# Mutations in a nanobody designed against a bacterial protein-tyrosine-phosphatase

The target is a bacterial protein-tyrosine-phosphatase.

Target sequence: MSRGARQLLFVCSGNICRSPAAEALCRQALEHSGRKGWRVGSCGTLKIPGEPAAPNTIRALDERGVDLEEFRSRPMTYFLLREADWIVCMEQHHVDAVVEELGGDLDLVERIAVITEFHPNPDFRNDAGIYDFVKAPWEEYREGIDELERCVLSLVENLP

Starting nanobody, numbered sequentially along the chain: QVQLVESGGGLVQAGGSLRLSCVVSGSISNVSGTGWYRQAPGKQRELVAAIISSGKKVYVDSVKGRFTISKDNAKKTVYLQMNSLKPEDTADYFCNLLQFFNLDNRVWGQGTQVTVSS

Predicted complex (target, then binder):
Amino acid sequence: MSRGARQLLFVCSGNICRSPAAEALCRQALEHSGRKGWRVGSCGTLKIPGEPAAPNTIRALDERGVDLEEFRSRPMTYFLLREADWIVCMEQHHVDAVVEELGGDLDLVERIAVITEFHPNPDFRNDAGIYDFVKAPWEEYREGIDELERCVLSLVENLP
Amino acid sequence: QVQLVESGGGLVQAGGSLRLSCVVSGSISNVSGTGWYRQAPGKQRELVAAIISSGKKVYVDSVKGRFTISKDNAKKTVYLQMNSLKPEDTADYFCNLLQFFNLDNRVWGQGTQVTVSS
């Protein structure tokens, strides 16, 4: 009845701020909702391996009971993109980078979305994305994580 | 409710050209992208060209260099210019939005038939 595990992949630039948070929040939401058959990962278009999540991302997720100490950044690669059933990008320029990396594999274009397309408030549901707040002061940083979380929770509610 | 109305198909000799139009109407708040699909008799519907919301255009290899997707946001219309048509391009052509969650449940238009004679 159920298919084998499907892969949900979050993409941002450095894979230290937005996409690690999205990955962790999504995994937590899937566990809490009892949805089965999904695995979650993330990667970065800047292709920087082995970096820990940004300190304020770790802090924000700690406040939500999610420990990111073991997280390490992962380069975006063709292999990761091909394995993904669903690719969720933080901004449009990440979509462009993903499409470029896929080299015209057109069947995969339908698997790509921008995170704000899942926004729970229709007035903010769009393809504008969530800007890179990695260098923002804590209050602005926390607001960015809050907005990301709203989109991620809505995404999980609408998974098949 | 989104409605999709395809037009511009017809019978054309090999080597000829056709321009397909897709008028998108109804309530849509955002669009990830739009694609043109085709379905030959006995085959599954396949995506052949897409224009992403950023404007980037992607094509399957079999139509690259011959087909051009474009859009006119003011008219809410997406076009497929098909040049150097081959009998293998014979199919029903459909447009649709690239909607992440609803790929299997999208509402389709009636399509427009393209027949390429040799």

All structures and binding outcomes here are computed predictions, and none comes from an experiment.

1. Lys56Ala, in CDR2, scores below the starting design, which remains the running best. The lysine lies against Val99 and forms a salt bridge with Glu100, both on a target helix. Alanine has neither the reach nor the charge for this and only grazes target Asp96. Binder Val60 also loses its contact with target Leu106.

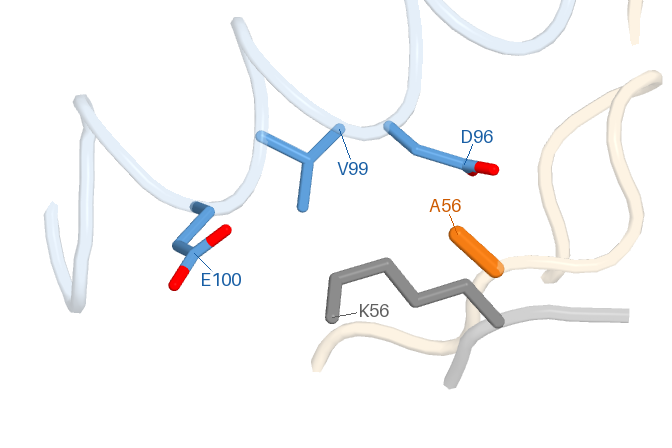
Lys56Ala with target Asp96, Val99 and Glu100, showing the old side chain in gray, the new one in orange and target residues in blue. The close-ups each come from a single predicted structure, whose polar contacts are dashed; the description keeps to bonds found in a majority of the models.

2. Phe100Met, in CDR3, is predicted to bind better than the starting design and is carried forward. Phenylalanine sits among target Trp86, Arg111, Ala113 and Phe118. Methionine keeps these partners and also reaches Ile112 on a target strand. A flexible hydrophobic chain may follow this largely nonpolar surface more easily than a rigid ring.

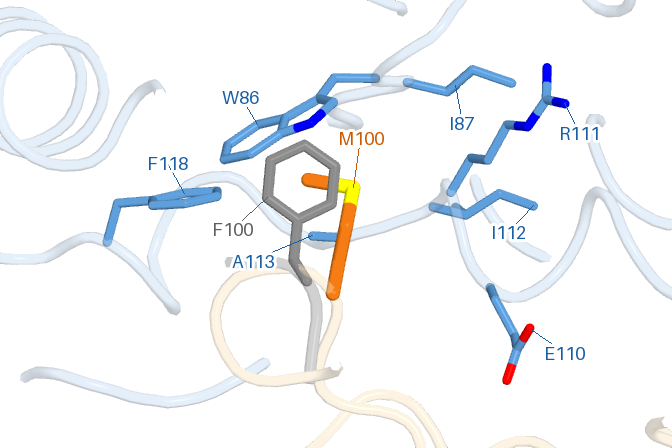
Phe100Met among target residues including Trp86, Arg111, Ile112, Ala113 and Phe118.

3. The CDR2 mutation Ser53Arg scores below the running best and is dropped. Serine hydrogen-bonds to target Gln92 and Asp127, whereas arginine rests against both and forms a salt bridge with Asp127. In CDR3, however, Met100 loses target Arg111 and Ile112, and Leu103 loses target Glu110. Accommodating the long side chain may shift the binder at a cost that the new charge pair does not repay.

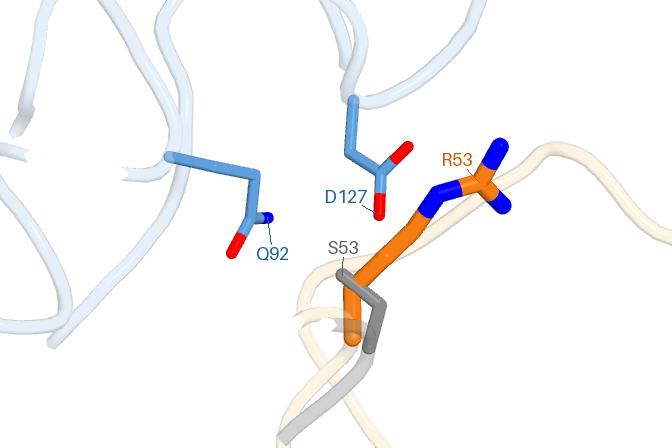
Ser53Arg beside target Gln92 and Asp127.

4. With Leu103Tyr in CDR3, the candidate is predicted to bind worse than the running best, so leucine stays. Leucine leans on target Glu110, while tyrosine finds no stable partner, and binder Met100 loses contact with target Phe118. The larger ring probably fits poorly where the compact aliphatic side chain sits.

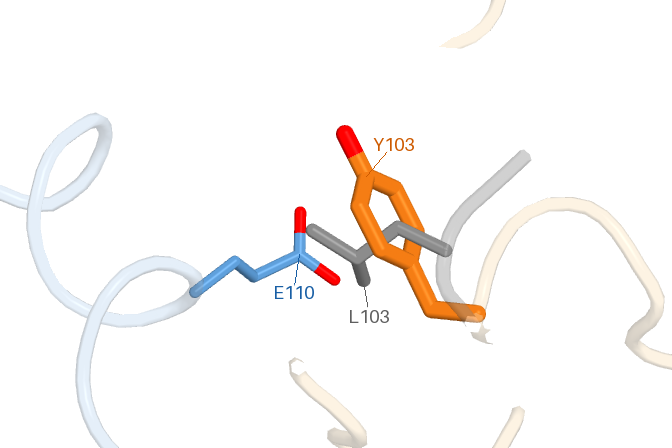
Leu103Tyr beside target Glu110.

5. Arg106His, also in CDR3, scores far below the running best and is discarded. Arginine forms a salt bridge with target Glu110. With histidine, the binder cannot be placed reliably on the target, so there are no new contacts to interpret. Histidine is shorter and mostly uncharged at neutral pH, which suggests that this position needs reach, positive charge or both.

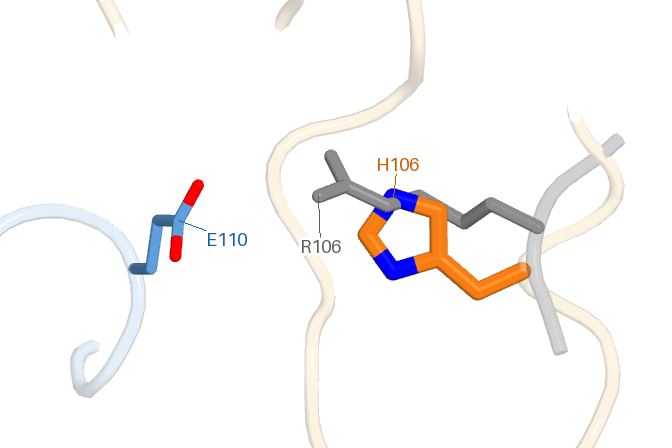
Arg106His with target Glu110.

6. Lys56His is predicted to bind worse, and the running best keeps its CDR2 lysine. In that design lysine contacts target Asp96 and Val99, while histidine contacts Asp96 and Glu100. Binder Val58 gains target Val109, but binder Asn30 and Met100 lose target Asn126 and Ile112, respectively. Together with the alanine result, this suggests that a long, positive side chain suits the acidic helix and its exposed valine.

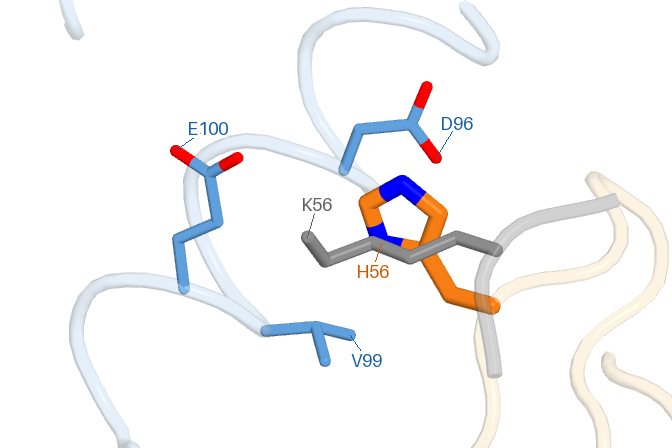
Lys56His beside target Asp96, Val99 and Glu100.

7. Ser53Asn scores above the running best and is carried forward alongside Phe100Met. This CDR2 asparagine gives up serine's hydrogen bond to target Gln92, but keeps the one to Asp127 and fits closely against that residue. Binder Asn30 moves from target Asn126 to Arg125, and binder Phe101 gains target Asn158. A modestly sized polar side chain may engage Asp127 without the disturbance to CDR3 seen with arginine.

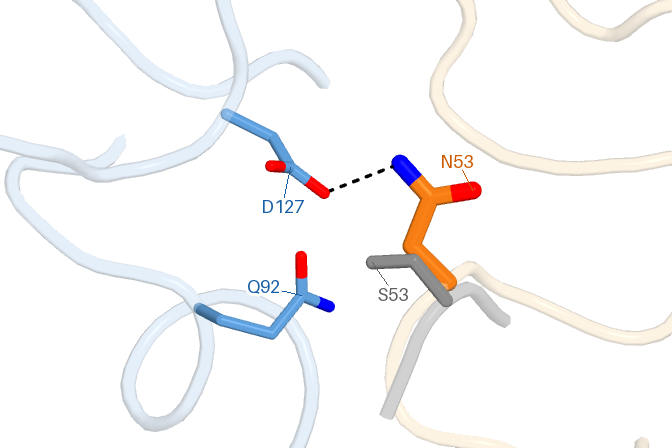
Ser53Asn beside target Gln92 and Asp127.

8. Asn30Tyr, in CDR1, scores about level with the running best and is not adopted. Asparagine touches target Arg125, and tyrosine keeps that contact while extending to target Glu117 and Phe118. There appears to be room for a ring here, but the wider contact brings no clear predicted benefit.

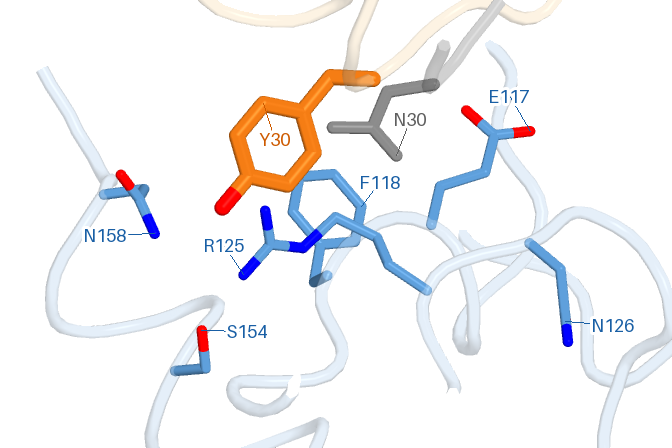
Asn30Tyr with target residues including Glu117, Phe118, Arg125 and Asn126.

9. The CDR3 mutation Leu98Val is predicted to bind far worse than the running best and is rejected. Leucine makes only glancing contact with target Val109 and Glu110, yet the valine candidate has no dependable bound arrangement. Such light contacts do not explain so large a loss. Leucine may support the shape of CDR3 in a way that the shorter, beta-branched valine cannot.

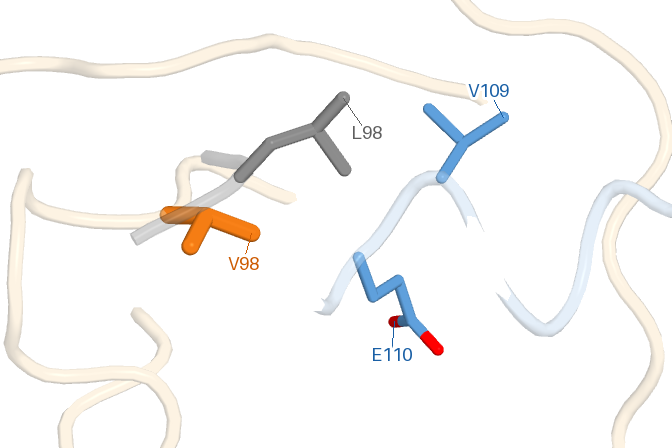
Leu98Val with target Val109 and Glu110, the variant superimposed on the earlier design's pose.

10. Ser54His, in CDR2, scores below the running best and is set aside. Serine sits against target Gln92 and hydrogen-bonds to Asp96. Histidine keeps Gln92 but trades the Asp96 bond for a backbone hydrogen bond with target Asp127. CDR3 gains contacts with target Glu110, Glu117 and Pro160, while binder Asn30 leaves target Arg125 and binder Ser32 and Asn53 lose their hydrogen bonds to target Glu117 and Asp127. The ring seems to shift the binder at the expense of its polar pairings.

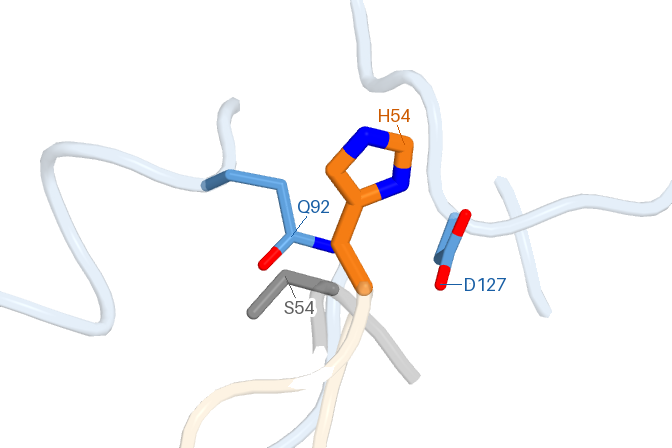
Ser54His with target Gln92 and Asp127, the old binder superimposed on the new pose.

11. Tyr59Ser leaves predicted binding essentially unchanged, and the running best stands. At this CDR2 position, tyrosine and serine both merely brush target Gly104 and Leu106. Binder Val60 gains contact with Leu106 without evident benefit. The ring appears to contribute little to the interface.

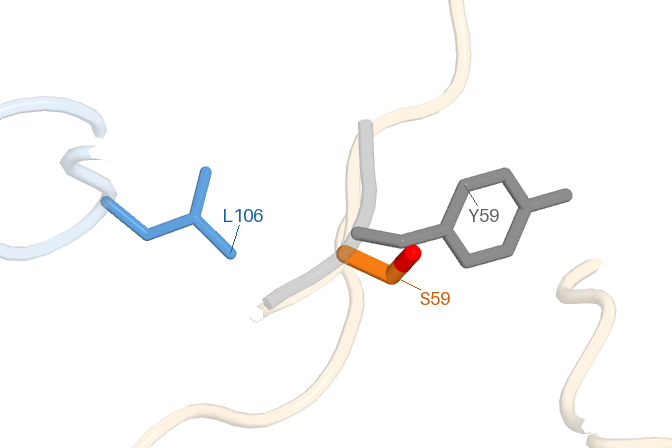
Tyr59Ser near target Leu106.

12. Tyr59Trp scores on a par with the running best and is not kept. Like tyrosine, tryptophan only skims target Gly104 and Leu106, and other contacts are unchanged. Since neither shrinking nor enlarging the side chain matters much, the position probably lies at the rim of the interface.

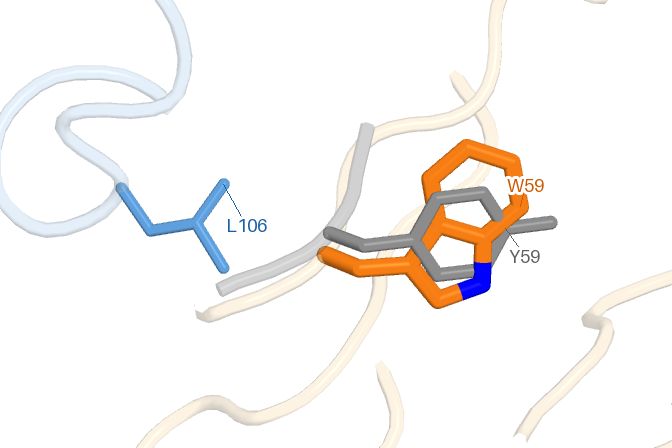
Tyr59Trp near target Leu106.

13. Val31Tyr, in CDR1, is predicted to bind better and joins Ser53Asn/Phe100Met in the running best. Valine has marginal contact with target Glu117, and tyrosine is similarly marginal against Glu117 and Asp127. Nearby, binder Ser29 gains a hydrogen bond to the backbone of target Arg125 and a contact with Asn126. Binder Ser32 loses its hydrogen bond to Glu117, and binder Phe101 loses target Asn158. The benefit may be indirect, through the way CDR1 settles against the target loop.

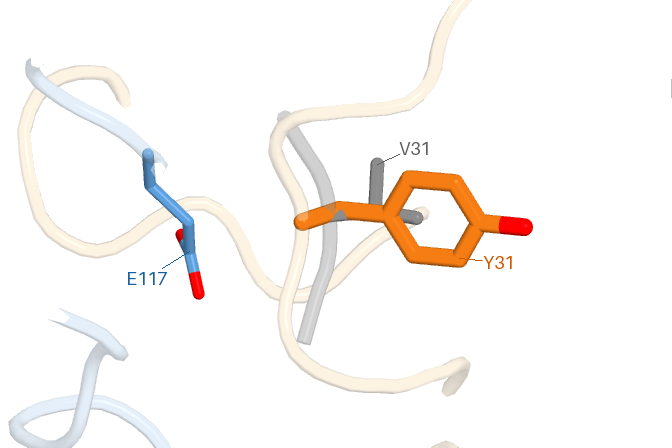
Val31Tyr near target Glu117.

14. Ser54Asn scores far below the running best, so serine stays. Serine contacts target Gln92 and hydrogen-bonds to Asp96, whereas the asparagine candidate yields no trustworthy placement on the target. Both asparagine and histidine can form hydrogen bonds, so their results suggest that this CDR2 position depends on serine's small size or the geometry of its hydroxyl.

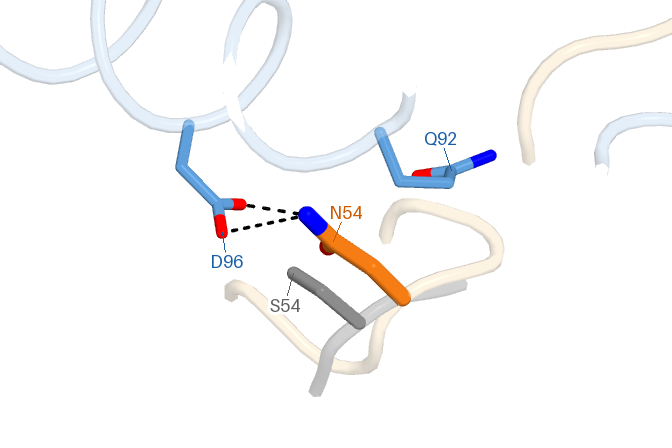
Ser54Asn with target Gln92 and Asp96.

15. Phe101Leu, in CDR3, is predicted to bind worse than the running best and is dropped. Phenylalanine lies against target Trp86 and Phe118. Leucine keeps both and adds target Leu155 and Asn158, and binder Val60 gains target Leu106, but binder Ser29 loses its hold on target Arg125 and Asn126. The decline may reflect the missing ring-to-ring packing, the loosened CDR1 or both.

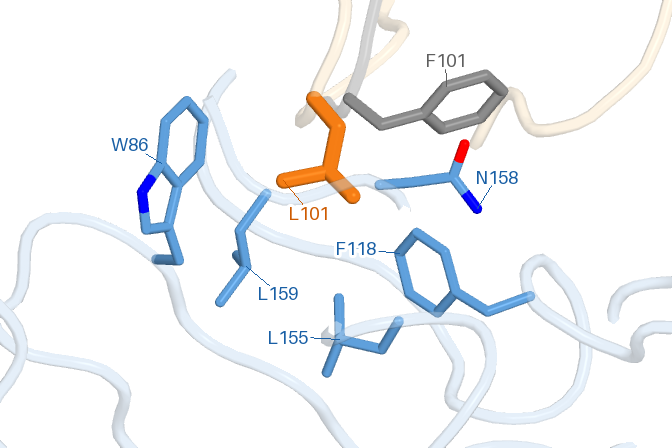
Phe101Leu among target Trp86, Phe118, Leu155, Asn158 and Leu159.

16. Met100Phe, which restores the starting CDR3 residue, scores far below the running best, and methionine is retained. Phenylalanine touches all of methionine's partners, including target Ile112, and adds Val88, while binder Phe101 regains target Asn158. However, binder Ser29 parts from target Arg125 and Asn126, and binder Lys56 loses its salt bridge to target Glu100. Reaching Ile112 is therefore unlikely to explain methionine's advantage by itself. Its flexibility may instead let it fill this patch while the other loops stay seated.

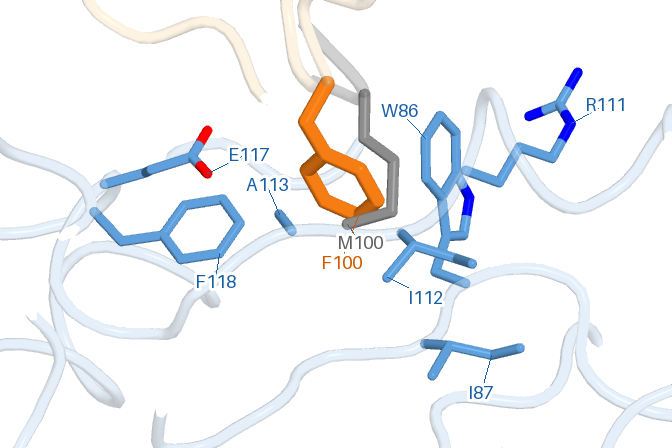
Met100Phe among target residues including Trp86, Arg111, Ile112, Ala113 and Phe118.

17. Asn30Pro, in CDR1, scores about the same as the running best and is not adopted. Both residues contact target Glu117 and Arg125. Binder Val60 gains target Leu106, binder Leu47 loses target Glu110, and binder Ser29 loses target Arg125 and Asn126. Because the Ser29 contacts disappear here without a clear penalty, they are unlikely to be the whole explanation for the outcomes of Val31Tyr, Phe101Leu or Met100Phe.

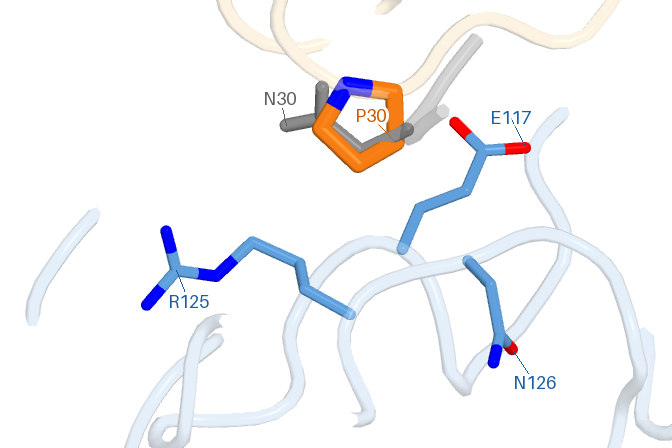
Asn30Pro with target Glu117, Arg125 and Asn126.

The best design overall carries Val31Tyr/Ser53Asn/Phe100Met. It is predicted to bind far better than the starting nanobody, and its interface is modelled with confidence.

Final sequence: QVQLVESGGGLVQAGGSLRLSCVVSGSISNYSGTGWYRQAPGKQRELVAAIINSGKKVYVDSVKGRFTISKDNAKKTVYLQMNSLKPEDTADYFCNLLQMFNLDNRVWGQGTQVTVSS

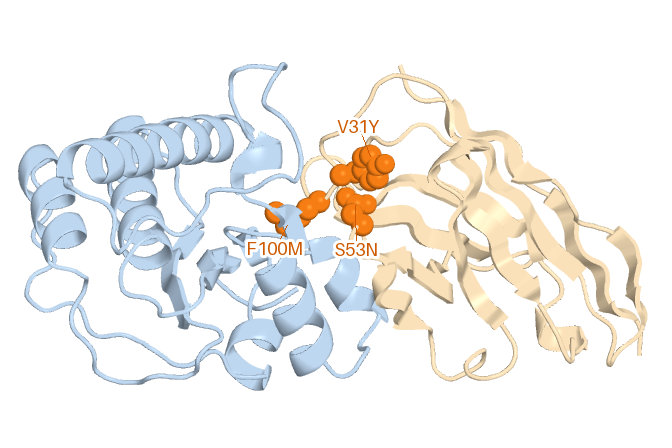
The whole final complex, with the target in pale blue, the binder in pale orange and the side chains of Val31Tyr/Ser53Asn/Phe100Met as orange spheres.

The predictions favor a binder that covers the target's hydrophobic patch around Trp86, Ile112, Ala113 and Phe118 with CDR3. Flexible methionine is preferred to phenylalanine at binder position 100, while aromatic phenylalanine is preferred to leucine at 101. Beside this patch, target Glu110 pairs with the long, positive binder Arg106, takes a hydrogen bond from framework Tyr37 and is flanked by binder Leu47 and Leu103. Leucine is also favored over valine at binder position 98, despite little direct contact.

In CDR2, the predictions favor side chains matched in size to the target's acidic residues: asparagine at 53 for Asp127, a small serine at 54 for Asp96, and a long, positive lysine at 56 for Glu100. Binder Ile52 and Val58 add nonpolar contact with target Val99 and Leu106. In CDR1, tyrosine is preferred to valine at 31, probably for indirect reasons. Binder positions 30 and 59 tolerate the mutations tried but gain nothing clear from them.

The predictions disfavor replacing binder Lys56 or Arg106 with shorter, largely neutral residues, enlarging Ser54, shortening Leu98, and placing arginine at 53 or tyrosine at 103. They also caution against judging a mutation by its local contacts, since several candidates gain an interaction at the mutated site, lose others elsewhere and score below the running best.